Redesigning a minibinder against 2-C-methyl-D-erythritol 2,4-cyclodiphosphate synthase

Target sequence: MRIGLGYDVHKLTEDRKLIIGGVEIPHDKGLLGHSDADVLIHAIMDSILGALALGDIGKHFPDTDEEYKGADSMKLLEHVYNLITSKGYKIGNIDSTIIAQSPKMAPYIESMRSNISKVLNTDIDNINIKATTEEGLGFTGAKQGIASQSICLLLLTSQNN

Starting binder, 81 residues: GDDDDEDRQEVIQDIEDFLRRNGIPARFTFSPSDFDDSLSVSFTFDPNVSADDALRAMRFVHEKMAELMAALIAARAARRS

Predicted complex (target, then binder):
Amino acid sequence: MRIGLGYDVHKLTEDRKLIIGGVEIPHDKGLLGHSDADVLIHAIMDSILGALALGDIGKHFPDTDEEYKGADSMKLLEHVYNLITSKGYKIGNIDSTIIAQSPKMAPYIESMRSNISKVLNTDIDNINIKATTEEGLGFTGAKQGIASQSICLLLLTSQNN
Amino acid sequence: GDDDDEDRQEVIQDIEDFLRRNGIPARFTFSPSDFDDSLSVSFTFDPNVSADDALRAMRFVHEKMAELMAALIAARAARRS
Repeated sequence: MRIGLGYDVHKLTEDRKLIIGGVEIPHDKGLLGHSDADVLIHAIMDSILGALALGDIGKHFPDTDEEYKGADSMKLLEHVYNLITSKGYKIGNIDSTIIAQSPKMAPYIESMRSNISKVLNTDIDNINIKATTEEGLGFTGAKQGIASQSICLLLLTSQNN
Repeated sequence: GDDDDEDRQEVIQDIEDFLRRNGIPARFTFSPSDFDDSLSVSFTFDPNVSADDALRAMRFVHEKMAELMAALIAARAARRS
């Protein structure tokens, strides 16, 4: 068994779509980033990479690389999944939290879980997503950004025999 | 700039000190992005880490990253004015 933790935070800005967990969420601001800035997927990727001591998404998908400009974070997640399966691991379970004052995340969580479980080739019951606020406090509570946290458990796949 | 580097190093040191003080067996990588005003942290835990220790690390990291993000944004705004 291997355990990793990921954390990502992105600034909210005008004139960007808000995409979280592969779902476009109606909102007047989106997250700033080189890719599509999907903060939940980034935290999940960091937790998976962390579980195998492979660094973070910045090492694997540098902001200076034109190949990843505007990239769909779900496709980056697929790359990370393929990397861990090549090393003999599968997803055990994932527990993630979206930290956002606004908008409400609840209507979109089931779609996020569905998107992620399909890419990670695991049962939807292995993917949990929660949302919380900062009660109006701090960077996220002041609506300046959105953060996500993720814990990932990786399991060795069964014997090759 | 130099002020941004000092802020980043302070946060790295604070996270390291927190892990040591609490006996949490983990390594981490920290990748700030100057282009996107985003921050990324990835932890590798020792297999014997408790759920309580992992949760405490998550909360501490959020507090420190939120503070750092706010500081970086404020510093960039001051330089542009």

Every structure here is computed, and every verdict on binding is inferred from those structures rather than measured.

What is P to I at binder position 32, where the proline makes no lasting target contact, likely to do to binding? Likely enhance it, and this mutant becomes the running best. The isoleucine makes no lasting contact either. It may suit the binder's first strand better, since proline lacks a backbone NH.

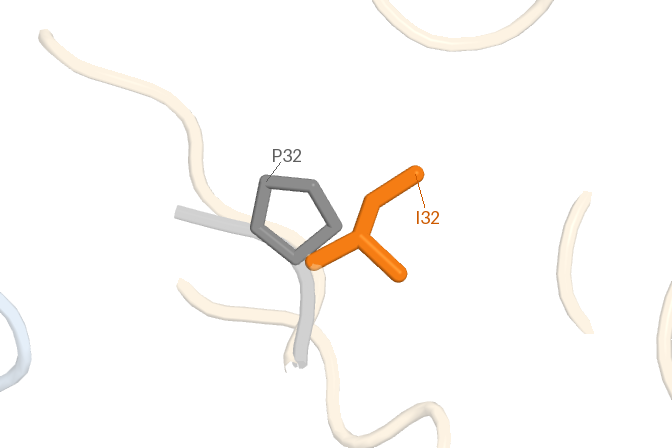
P to I at position 32, with the old side chain gray and the new one orange; target residues, blue in other close-ups, are too distant to appear. The close-ups each come from a single predicted structure, whose polar contacts are dashed; the discussion ignores those that don't recur across predictions.

Is I to E at position 73 expected to keep, gain or lose binding, given that this second-helix isoleucine rests against target K11 and Q144? Likely to keep it, so the running best stands. The glutamate forms a salt bridge with K11, perhaps just offsetting the lost packing.

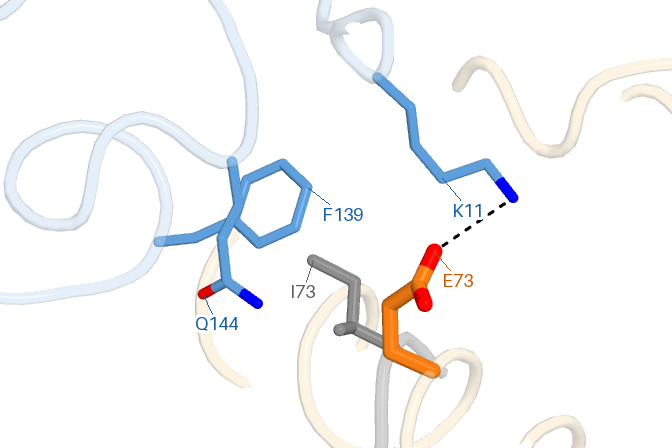
I to E at position 73, with target K11, F139 and Q144.

In the same helix, M58 packs against target L5 and Q149, while H62 hydrogen-bonds to target Y7 and E134 and touches I99. Do M to L at position 58 and H to Q at position 62 push predicted affinity up or down? Down, sharply. The leucine finds no steady partner and the glutamine only grazes target Q149. The helix probably loses an anchor, though neither replacement can be blamed individually.

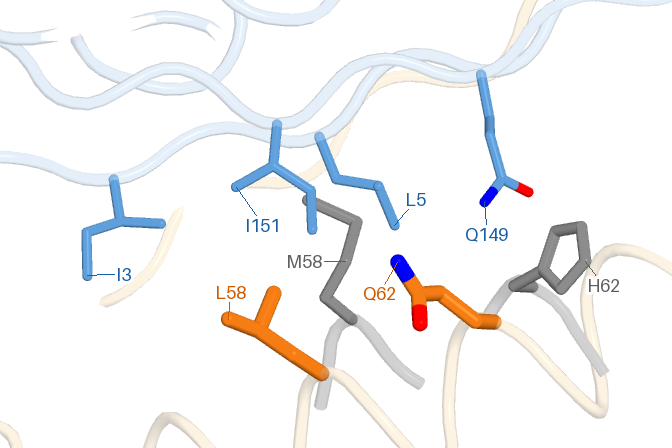
M to L at position 58 and H to Q at position 62, with the old binder overlaid on the new pose beside target I3, L5, Q149 and I151.

On the binder's second strand, L39 pairs with and packs against target V9, while T44 hydrogen-bonds to target G50's backbone and touches A53. Will L to A at position 39 and T to L at position 44 let the binder engage more strongly? No, about as strongly, the prediction says, and neither is kept. A39 retains the backbone pairing, and L44 lies against target G50, A51 and A53, possibly making up for the missing hydrogen bond.

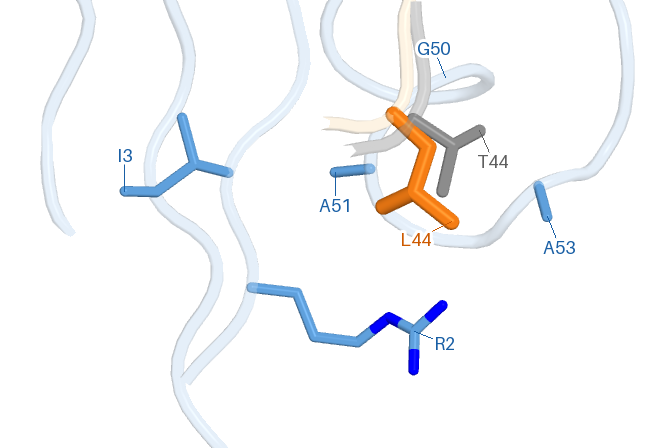
T to L at position 44, with target R2, I3, G50, A51 and A53.

First-helix Q9 has no steady target contact, and I73 still touches target K11 and Q144. What are Q to R at position 9 and I to E at position 73 likely to do to binding? Likely nothing, and the running best stays. The salt bridge to K11 reappears, while the arginine finds no partner and seems to add nothing.

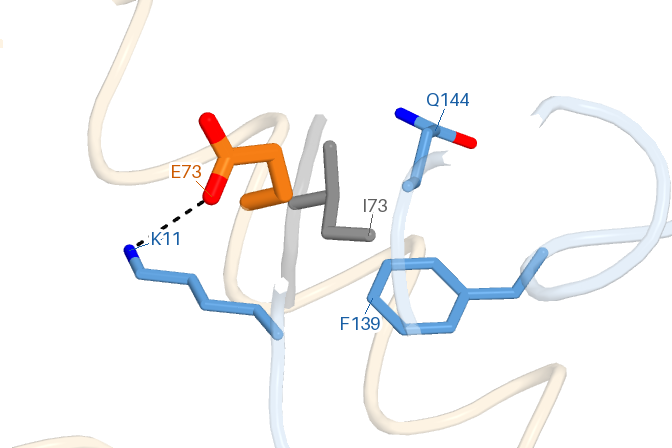
I to E at position 73, shown against target K11, F139 and Q144.

Binder V41 pairs backbone to backbone with target Y7. Is V to A at position 41 expected to keep, gain or lose binding? Likely to lose binding. The pairing survives, so the cause may be indirect: branched valine favors a strand more than alanine does, and may help support the binder's helix.

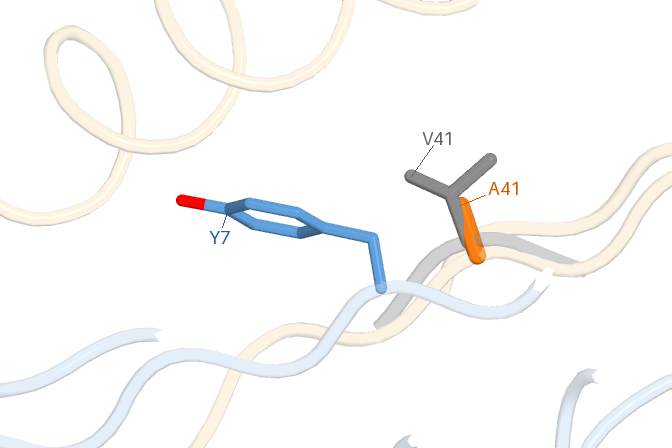
V to A at position 41, beside target Y7.

Binder I12 has no steady target contact, and A66 touches target F139. Loop residue D36 meets target L32, G33 and the H34 backbone, close to the like-charged D63. Do I to L at position 12, D to E at position 36 and A to M at position 66 push predicted affinity up or down? Up, and all three enter the running best. L12 remains uninvolved, E36 merely brushes target K11, and M66 reaches target V9, F139 and T140. Broader hydrophobic packing and less charge repulsion are both plausible, but this mutant cannot separate them.

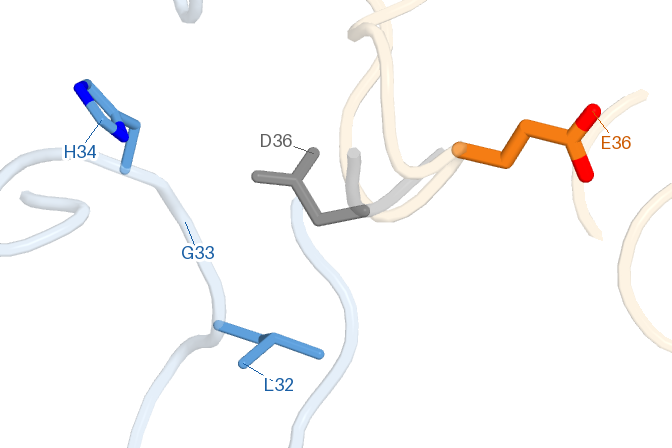
D to E at position 36, with target L32, G33 and H34.

Binder D34 makes a backbone hydrogen bond to target D63, D37 pairs with target K11 and touches L32, and S40 hydrogen-bonds to target D8 and D46. Will D to L at positions 34 and 37, with S to T at position 40, let the binder engage more strongly? No, less strongly, by prediction. T40 keeps those bonds and adds contacts, but L34 disengages and L37 only packs against K11. Binder F45 also loses its pairing with target I3. Leucines may distort a loop that suits small polar residues.

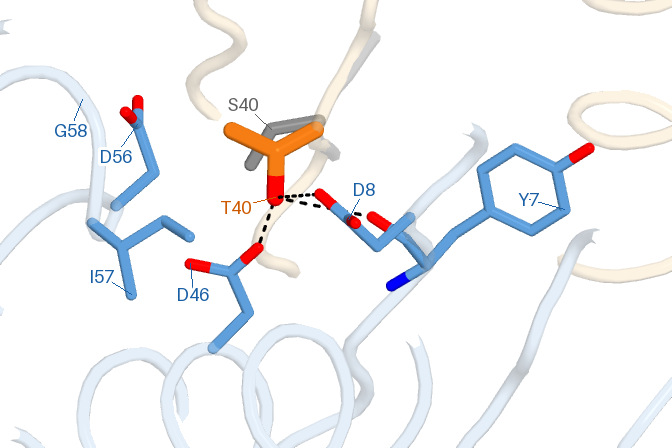
S to T at position 40, with target Y7, D8, D46, D56, I57 and G58.

Binder T44 bonds to target G50's backbone, and M65 packs against target Y7. What are T to Y at position 44 and M to D at position 65 likely to do to binding? Likely diminish it greatly. No reliable bound arrangement emerges, so there are no new contacts to read. A bulky ring at 44 or a charge buried at 65 could be responsible.

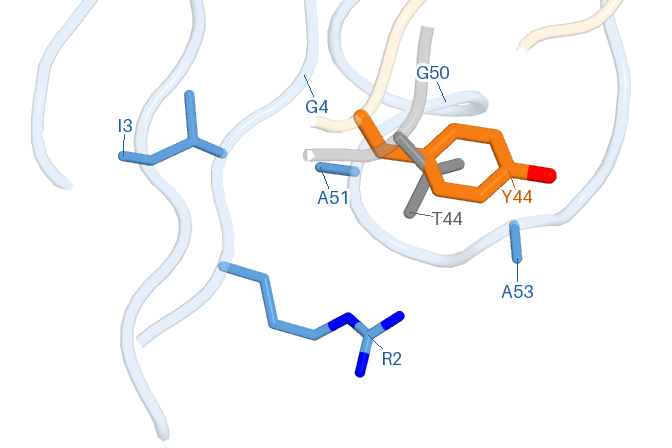
T to Y at position 44, with target R2, I3, G4, G50, A51 and A53.

Binder L39 pairs with and packs against target V9, and I73 now touches target K11 and F139. Is a mutant with L to A at position 39 and I to E at position 73 expected to keep, gain or lose binding? Likely to gain binding, and it becomes the running best. A39 holds the pairing and E73 forms its salt bridge with K11, although binder S40 loses its bonds to target D8 and D46. Both replacements appeared in neutral mutants earlier, so the gain may depend on their combination or on the changed background, where M66 reaches the same patch.

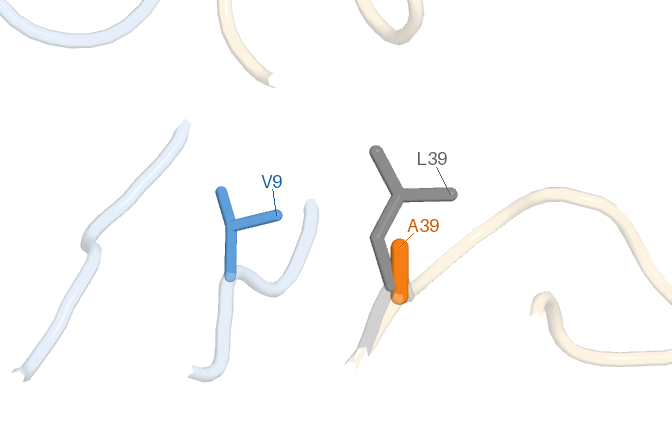
L to A at position 39, beside target V9.

Binder V41 pairs with target Y7, V61 packs against it, and T44 bonds to target G50. Do V to A at position 41, T to L at position 44 and V to I at position 61 push predicted affinity up or down? Down. The Y7 contacts persist, but L44 touches only target A51, and binder S42 loses hydrogen bonds to the backbone of target D46 and G50. Alanine at 41 was unfavorable alone and may account for the drop.

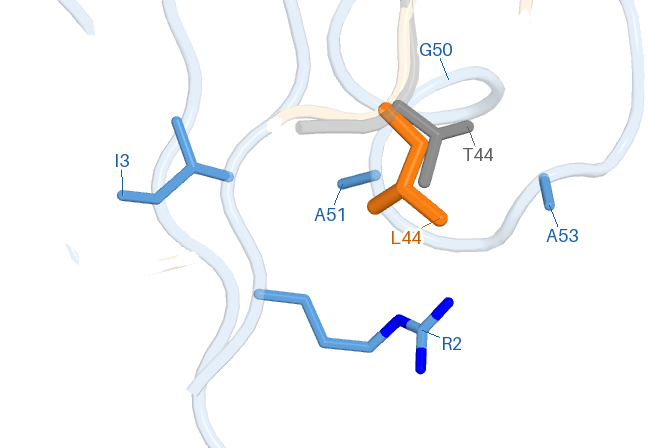
T to L at position 44, shown against target R2, I3, G50, A51 and A53.

Binder S38 rests on target H10, V41 pairs with target Y7, and M58 packs against target L5, Q149 and I151. Will S to G at position 38, V to A at position 41 and M to T at position 58 let the binder engage more strongly? No, it is predicted to engage far less strongly. G38 only skims target V9 and H10, A41 stays paired, and T58 no longer reaches I151. Smaller side chains may loosen both strand and helix.

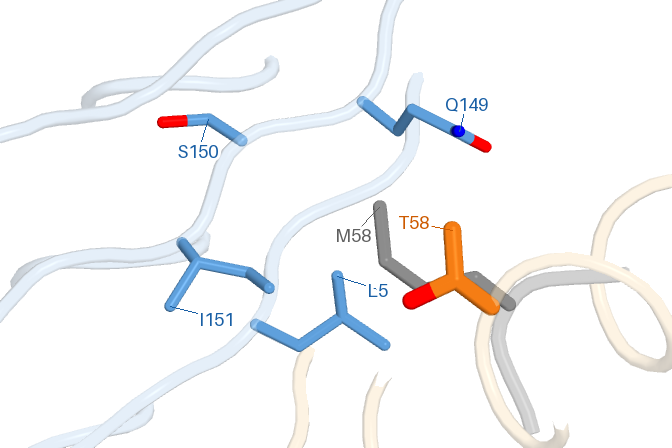
M to T at position 58, with target L5, Q149, S150 and I151.

First-strand A26 has no steady target contact, while T44 meets target G50 and A53. What are A to K at position 26 and T to L at position 44 likely to do to binding? Likely diminish it severely. K26 finds no partner, L44 touches only target A51, and binder T29 and D34 lose their bonds to target D56 and D63. Since L44 was tolerated in an earlier mutant, the lysine may disturb the fold, but the contacts leave this unsettled.

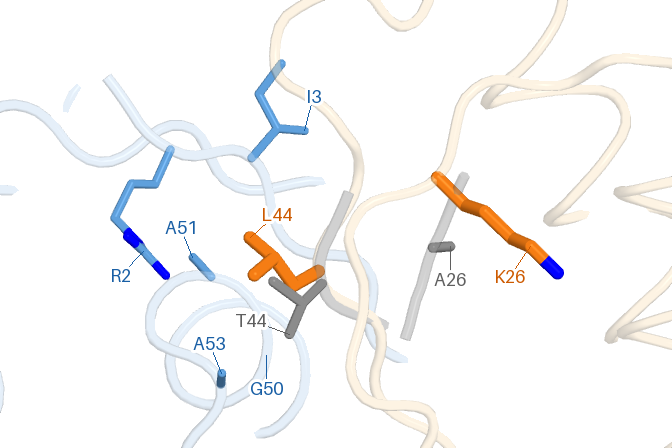
T to L at position 44 and A to K at position 26, with target R2, I3, G50, A51 and A53.

With S38 on target H10 and V41 paired to target Y7, are S to G at position 38 and V to A at position 41 expected to keep, gain or lose binding? Likely to lose a great deal. G38 again makes only glancing contact, and binder S31 loses its bond to target D56. The large drop thus needs no change at 58, and flexible glycine probably compounds a strand already weakened by alanine.

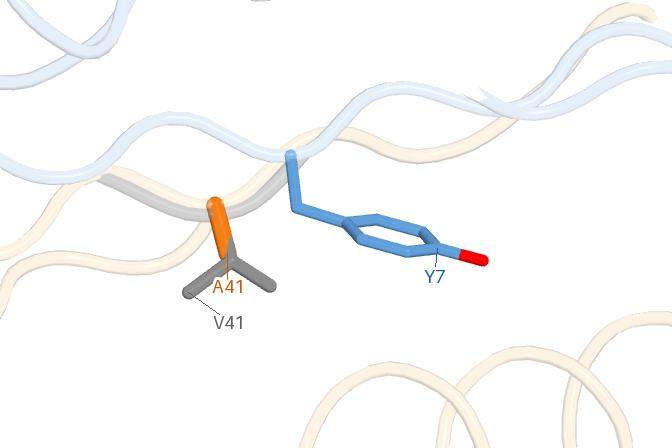
V to A at position 41, shown next to target Y7.

Binder F43 pairs with and packs against target L5. Does F to A at position 43 push predicted affinity up or down? Down. Alanine keeps both kinds of contact, but a methyl group presumably buries much less of L5 than an aromatic ring does.

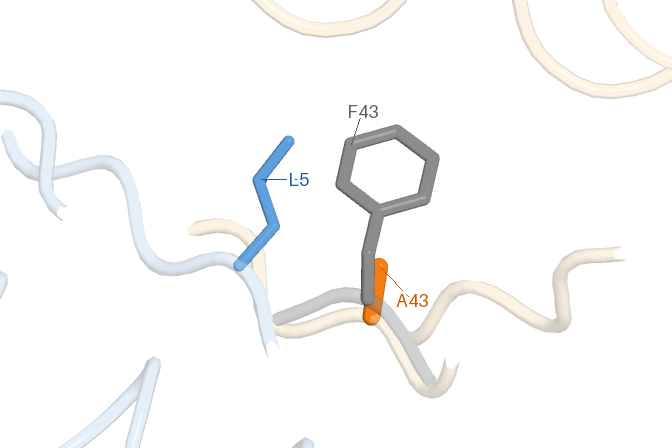
F to A at position 43, beside target L5.

The overall best carries I to L at position 12, P to I at 32, D to E at 36, L to A at 39, A to M at 66 and I to E at 73. It is predicted to bind far better than the start, with a confidently modelled interface.

Final binder: GDDDDEDRQEVLQDIEDFLRRNGIPARFTFSISDFEDSASVSFTFDPNVSADDALRAMRFVHEKMMELMAALEAARAARRS

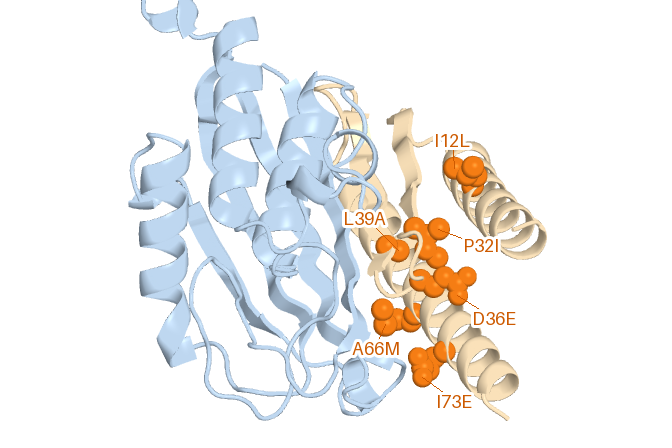
The final complex, with the target pale blue, the binder pale orange and side chains that differ from the start as orange spheres.

The predictions favor a binder that pairs a strand with target I3, L5, Y7 and V9 through positions 45, 43, 41 and 39. They prefer valine at 41 and phenylalanine at 43, while alanine suffices at 39. Small hydroxyl side chains accompany this strand in the best design: T29 and S31 bond to target D56, S38 rests on target H10, and S42 and T44 bond to the target backbone around G50.

On the helix, the favored arrangement has M58 against target L5, Q149 and I151, V61 and M65 against target Y7, and H62 bonding to Y7 and target E134. Long hydrophobic M66 and M69 cover target F139, and acidic E73 meets target K11, though it gave no predicted gain alone.

The predictions argue against proline at 32 and alanine at 41 or 43. Less certainly, because these came only in combinations, they disfavor lysine at 26, leucines at 34 and 37, glycine at 38, tyrosine at 44, aspartate at 65, and replacing M58 and H62.